Recognition of a mixed polar and nonpolar site on indole-3-glycerol-phosphate synthase

A surface that mixes charged and nonpolar side chains poses two problems at once. Covering its hydrocarbon releases water, but covering its charges is costly unless the binder replaces that water with well-placed partners. A nanobody faced such a surface on indole-3-glycerol-phosphate synthase from an unclassified Sulfurovum. All structures and changes in binding described here were computed, and none was measured.

The target sequence was: MKIFGHPWIESKKFYRVYNIEEIQAVEVGGIALLEPLVESIELAKYCFKHSIEYVIPVGTIKEAIFANELGATYMICKEESGFMIQPIAQHYLFDTQLLVLISDEKEIAKLALQGMDGVVFADVIQ

The starting nanobody was: QVQLVESGGGLVQVGGSLRLSCVVSGSFTSIYNTGWYRQAPGKRREMVADILSTDLYLYAGSVKGRFTISRDNAKKTSYLQMNNVKPEDTGVYYCRLGGGSVYWGQGTQVTVSS

The predicted pose of the binder on its target:
Amino acid sequence: MKIFGHPWIESKKFYRVYNIEEIQAVEVGGIALLEPLVESIELAKYCFKHSIEYVIPVGTIKEAIFANELGATYMICKEESGFMIQPIAQHYLFDTQLLVLISDEKEIAKLALQGMDGVVFADVIQ
Amino acid sequence: QVQLVESGGGLVQVGGSLRLSCVVSGSFTSIYNTGWYRQAPGKRREMVADILSTDLYLYAGSVKGRFTISRDNAKKTSYLQMNNVKPEDTGVYYCRLGGGSVYWGQGTQVTVSS
């Protein structure tokens, strides 16, 4: 299980970007965050073409499938969405990993038992 | 042109409440990511609360459970409800709007006194 934004685990920061200039300005060791999916298609294609890591919020199985096909490194969702999306990602062997947004580290064990790829705390999102 | 105007700042006693408002004016069709940031003297501007697409609500650890961000799309307005305020909440609060470009308001001062 991956963990982003816990003080014990050094992790990359996710930087919100809305154009190519901002994508190019992402710090070494940072990851571009694109949103929303429907308005980020061209930026997602740009990142994929140039081997630029990015993360994107998803709320449905359909959005998760598109995020994976568009070459997202990670996708972020609420816990309830994660229960629906993770089995699909596992079944089709997604390269895109699913991160569940949490506010309490007590959720880590629960989500690990449910087979989630990772968790993310809000402090990682810039 | 897009303009963000914050209001509702001022002096508040420890343990008290304030509600900040940010009105977006101009021609704008999308407010997918709206947020509130703050800057204390001598410190960097930090995220306080933010809303991402898919209704992901982000809160800084220091304000979780005390502050609530919300938005009213019909009024093109973002709100920050500040409850149980502490001296460390003192600072200039900035409204943020994402889109094709990131827009910032001018800021509104919040001062927490004992």

Residues are numbered sequentially along each chain, not by an antibody convention. In the starting model, the binder's CDR1 met target Glu35, Pro36 and Glu39. CDR2 paired with target Arg16 and covered a nonpolar stretch that included Pro57, Leu101, Ala122 and Ile125, while CDR3 reached target Tyr18. Each candidate was made from, and compared with, the best design so far, called the template.

The first candidate carried Tyr57Leu in CDR2, which was predicted to be neutral. Both side chains only grazed target Leu101, so the ring and its hydroxyl apparently contributed little. The template was unchanged.

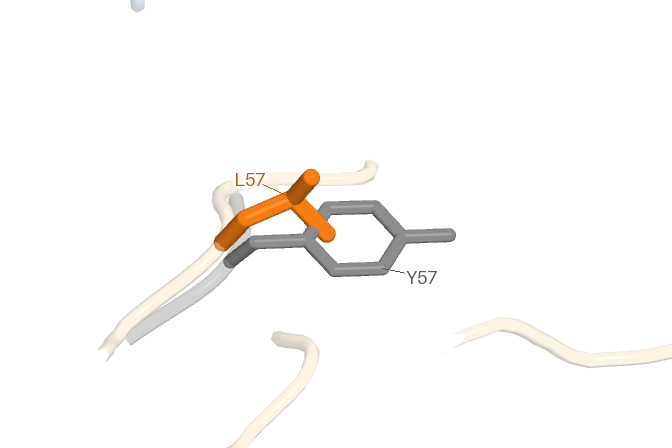
Binder edit Tyr57Leu, with the old side chain gray and the new one orange; target residues, blue in the close-ups, are too distant to be drawn here. In every panel, a dashed line is a polar contact in that particular model; the text counts only contacts that most of the models share.

With Tyr32Gln in CDR1 and Leu58Lys in CDR2, predicted affinity fell sharply. Tyr32 had rested on target Pro36 and hydrogen bonded to Glu39, and Leu58 had lain against target Leu101, Ala122 and Ile125. The candidate could not be placed reliably, so its contacts were unknown. Losing an aromatic ring and bringing a charge to a nonpolar patch were both plausible costs, but they could not be separated.

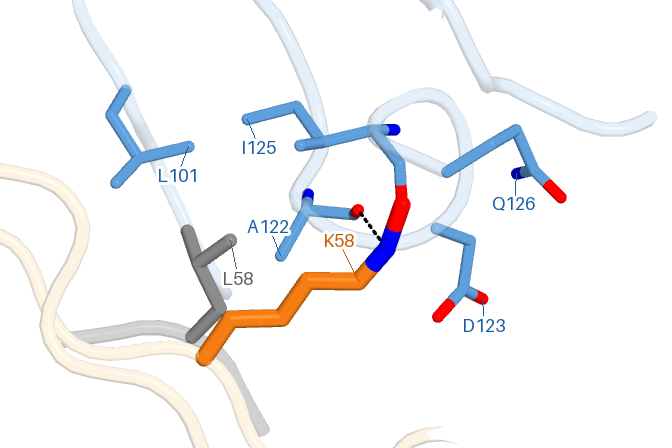
Binder edit Leu58Lys, with target Leu101, Ala122, Asp123, Ile125 and Gln126.

Leu52Met in CDR2, together with Ser101Gly in CDR3, was predicted to be beneficial. Leu52 had lain against the charged target residues Arg16 and Glu35, whereas Met52 reached the nonpolar Leu33, Pro57 and Ile125. The longer, flexible side chain seemed to find better-matched neighbours, although binder Leu56 lost its contact with Pro57. Ser101 had made no lasting contact, and Gly101 just brushed target Tyr18. Neither edit was tested alone, and both entered the template.

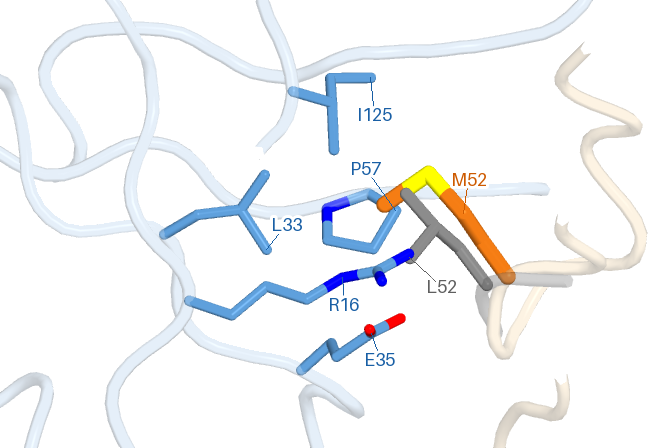
Binder edit Leu52Met, with target Arg16, Leu33, Glu35, Pro57 and Ile125.

The modelled interaction became much weaker with Tyr32Asn and Asp50Tyr. The first edit removed the ring that met target Pro36 and Glu39, and the second removed the CDR2 carboxylate that formed a salt bridge with target Arg16. No trustworthy arrangement of the complex emerged, and either loss could have been responsible.

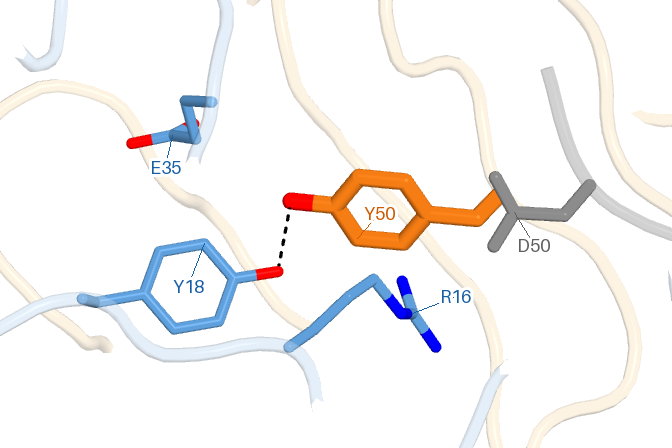
Binder edit Asp50Tyr, with target Arg16, Tyr18 and Glu35.

Asn33Asp in CDR1, combined with Leu58Asn, was predicted to be deleterious. Asn33 had hydrogen bonded to target Glu35, whereas Asp33 set one negative charge beside another. Asn58, being polar, kept only marginal contact with target Leu101, Ala122 and Ile125, and binder Leu56 lost touch with target Ile76. Both edits looked chemically mismatched, and a new hydrogen bond from the backbone of binder Gly100 to target Glu39 did not compensate.

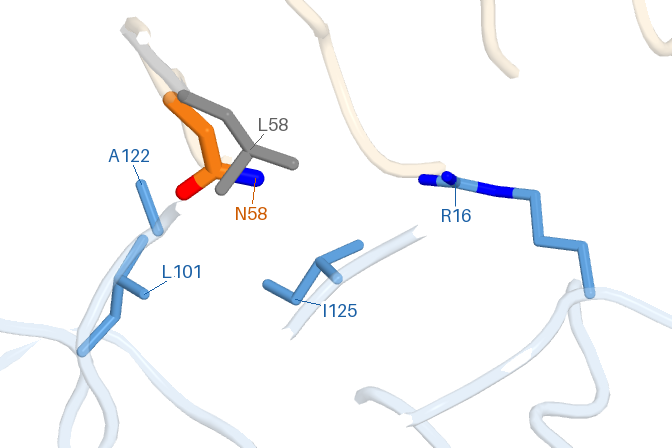
Binder edit Leu58Asn, with target Arg16, Leu101, Ala122 and Ile125.

Predicted binding was weaker with Asp55Ser in CDR2. Ser55 sat more closely against target Lys78 than Asp55 had, but lacked a charge to complement it. Nearby, binder Ser53 lost its hydrogen bonds to target Glu35 and its contact with Pro36, while the backbone of binder Gly99 bonded to Glu35 instead. Asp55 may therefore have mattered by supporting the loop's arrangement.

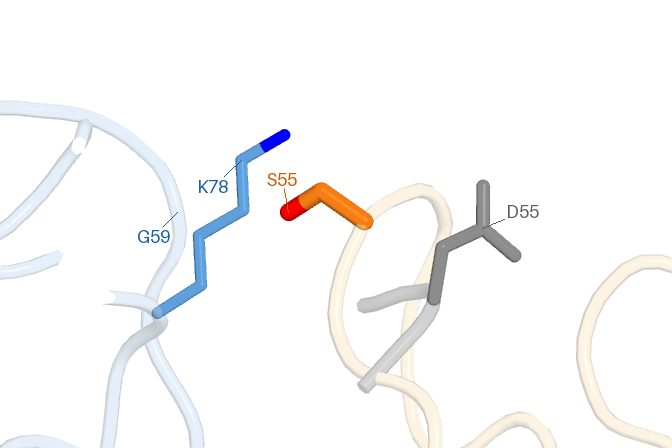
Binder edit Asp55Ser, with target Gly59 and Lys78.

Asn33Tyr made the modelled interaction weaker. The tyrosine lay against target Tyr18 and Glu35 and hydrogen bonded to Tyr18, but gave up the asparagine's bond to Glu35. As with aspartate at this position, the Glu35 carboxylate lost a donor, and the added aromatic contact apparently did not repay that loss.

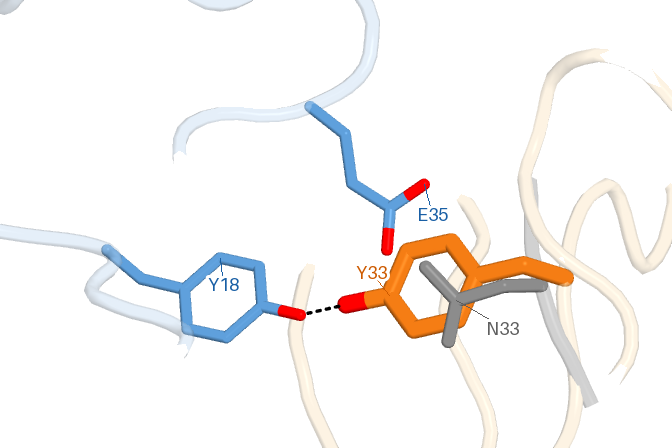
Binder edit Asn33Tyr, with target Tyr18 and Glu35.

For Met52Tyr, predicted affinity fell. The ring met target Pro36 and Pro57 but missed Leu33 and Ile125, which methionine had reached. Binder Asn33 switched its hydrogen bond from target Glu35 to Glu39, and the backbone of binder Gly99 replaced that of Ser53 as a partner for Glu35. A rigid ring seemed to fit this space poorly and to disturb its polar neighbours.

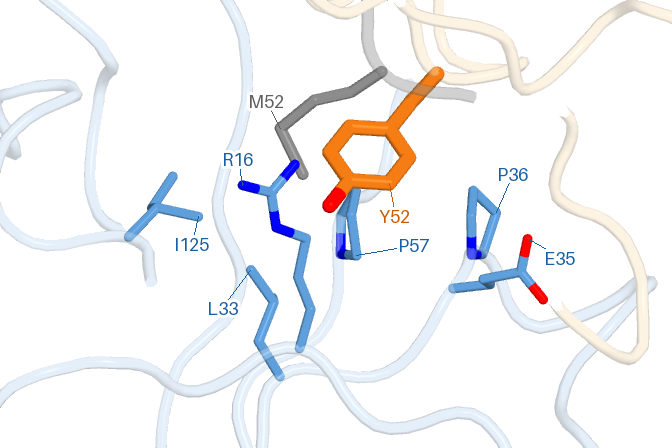
Binder edit Met52Tyr, with target Arg16, Leu33, Glu35, Pro36, Pro57 and Ile125.

Thr29Ser in CDR1 was predicted to be advantageous. Thr29 had no persistent contact, whereas Ser29 came just within reach of target Glu39, and binder Asn33 gained contact with target Arg16. Removing a methyl group may have let the loop settle, though these small changes did not fully explain the gain. This candidate became the template.

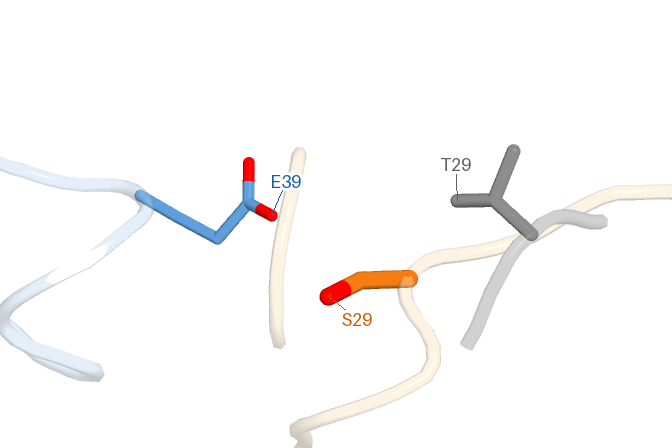
Binder edit Thr29Ser, with target Glu39.

Ile31Leu, in the same loop, gave weaker predicted binding. Ile31 had rested against target Pro36, but Leu31 held no steady contact. Binder Asn33 also lost a hydrogen bond that it made to target Tyr18 in the template, although binder Thr54 gained contact with target Gly59. Since the two side chains are isomers, the position of the branch probably mattered more than hydrophobicity.

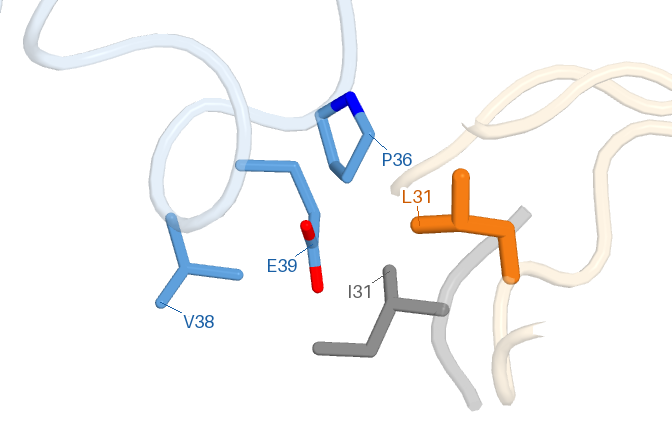
Binder edit Ile31Leu, with target Pro36, Val38 and Glu39.

Tyr59Ala in CDR2 was predicted to be damaging. Both residues made only glancing contact with target Ala122, but binder Lys64, in the framework, lost a hydrogen bond to target Ser103. The ring may have supported that part of the nanobody from within.

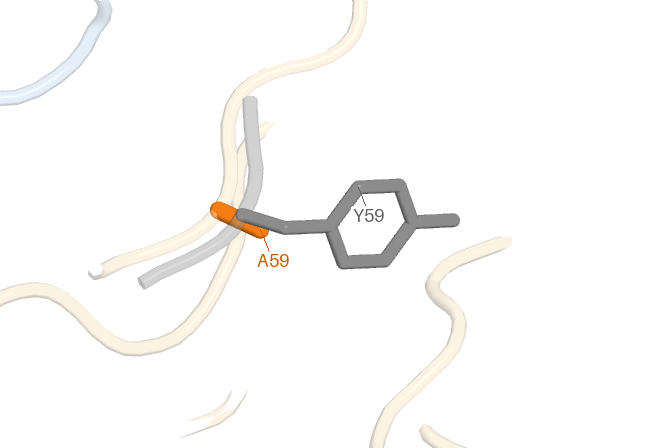
Binder edit Tyr59Ala, with no target residue near enough to be drawn.

Predicted affinity also fell with Ser53Asn in CDR2. Ser53 had bonded to target Glu35 through both backbone and hydroxyl, whereas Asn53 kept only the contact with Pro36. Binder Ile31 left Pro36, and Asn33 lost its contacts with target Arg16 and Tyr18, although binder Arg96 gained a bond to Tyr18. Asparagine can donate hydrogen bonds, but was probably too large for this geometry.

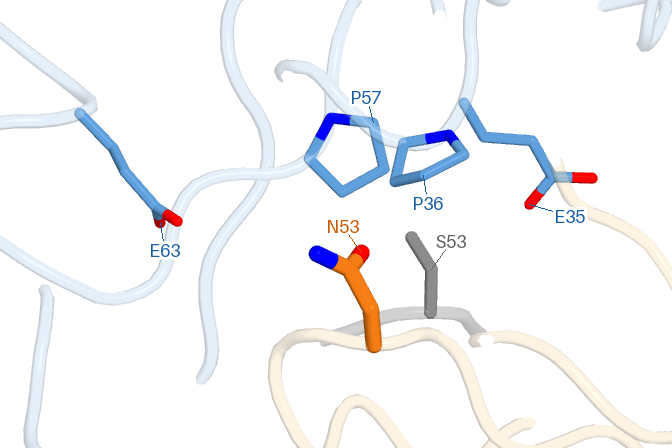
Binder edit Ser53Asn, with target Glu35, Pro36, Pro57 and Glu63.

With Val102Thr in CDR3, the modelled interaction grew stronger. Threonine, similar in shape but more polar, touched target Tyr18 more lightly than valine had, while binder Asn33 gained a hydrogen bond to target Arg16. The benefit may thus have been indirect. The edit was carried into the template.

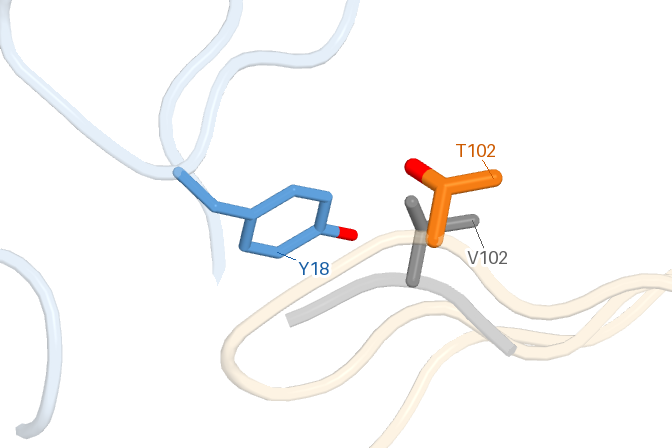
Binder edit Val102Thr, with target Tyr18.

Asp50Trp was predicted to be severely deleterious. It replaced the salt bridge partner of target Arg16 with a bulky neutral ring, and the complex could no longer be modelled with confidence. This edit isolated position 50 and agreed with the earlier candidate bearing tyrosine there, although lost charge and added bulk could not be told apart.

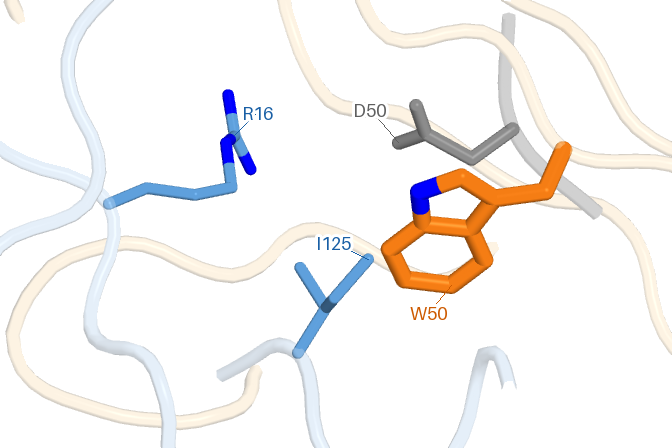
Binder edit Asp50Trp, with target Arg16 and Ile125.

Predicted binding was far weaker with Gly98Lys in CDR3. Glycine had only skimmed target Tyr18, whereas lysine lay against it and hydrogen bonded to the backbone of Arg16. Binder Tyr32, Thr54 and Leu56 also gained contacts. However, CDR1 lost the bonds from Ser29 to target Glu39 and from Asn33 to Arg16, along with the contact between Ile31 and Pro36. A long cation near target Arg16 and binder Arg96 plausibly brought both crowding and repulsion.

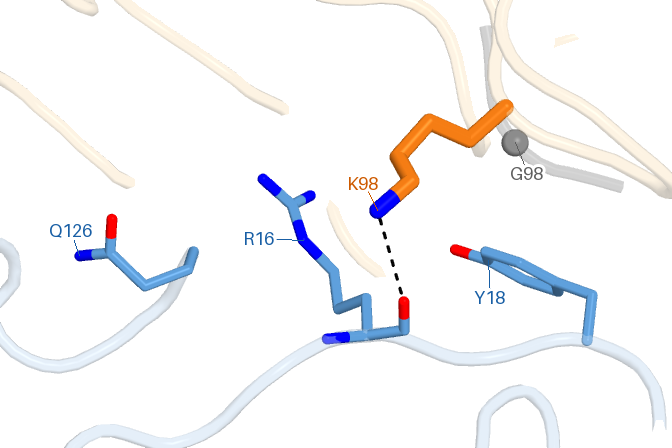
Binder edit Gly98Lys, with target Arg16, Tyr18 and Gln126.

Thr54Pro in CDR2 caused a large fall in predicted affinity. Thr54 had fitted against target Pro57 and Val58, but Pro54 merely grazed Pro36, and the nanobody shifted on the target. Binder Met52 gained contact with target Ile76, while the same CDR1 interactions were lost as with Gly98Lys. Proline restricts the backbone and lacks an amide hydrogen, so it probably distorted the loop.

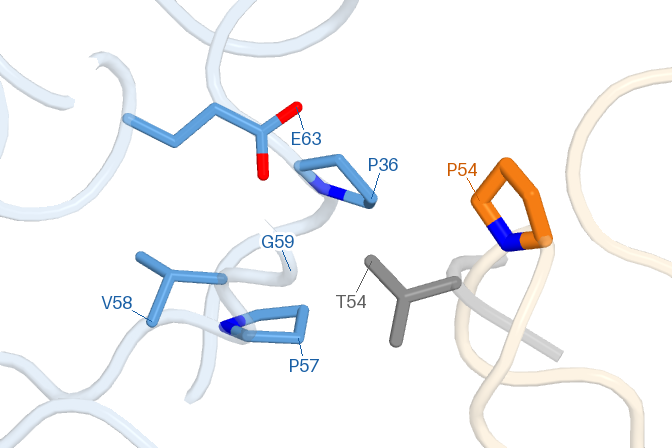
Binder edit Thr54Pro, with target Pro36, Pro57, Val58, Gly59 and Glu63.

The best design overall combined Thr29Ser, Leu52Met, Ser101Gly and Val102Thr. Its interface was modelled with confidence, and its predicted binding was far stronger than that of the starting nanobody.

Its sequence was: QVQLVESGGGLVQVGGSLRLSCVVSGSFSSIYNTGWYRQAPGKRREMVADIMSTDLYLYAGSVKGRFTISRDNAKKTSYLQMNNVKPEDTGVYYCRLGGGGTYWGQGTQVTVSS

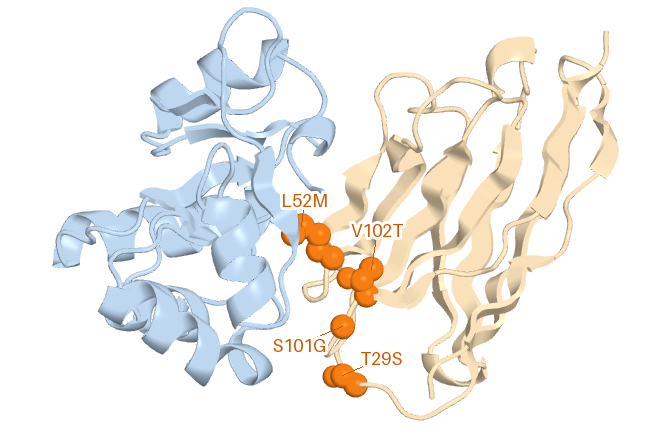
The whole final complex, with the target pale blue, the binder pale orange and the side chains that differ from the start as orange spheres.

At the polar part of this site, the predictions favoured compact, complementary side chains. Binder Asp50 supplied a carboxylate for target Arg16, Asn33 an amide that linked Arg16, Tyr18 and Glu35, and Ser53 a small donor for Glu35. At the margins, they favoured serine at binder position 29, beside target Glu39, and threonine at 102, near Tyr18.

At the nonpolar part, they favoured matching shapes: branched Ile31 against target Pro36, flexible Met52 among Leu33, Pro57 and Ile125, and Thr54 against Pro57 and Val58. Binder Leu56 and Leu58 covered the region around target Leu101, although Leu56 was never varied, and Leu58, like Tyr32, was changed only in paired edits. Asp55 and Tyr59 appeared worth keeping despite little direct contact, whereas position 57 tolerated leucine. The predictions disfavoured aromatic rings at binder positions 33, 50 and 52, lysine at 98 and proline at 54. Less certainly, they disfavoured an acid beside target Glu35 and polar side chains at binder position 58. New contacts did not pay in these models when they came at the expense of the hydrogen bonds around target Arg16 and Glu35.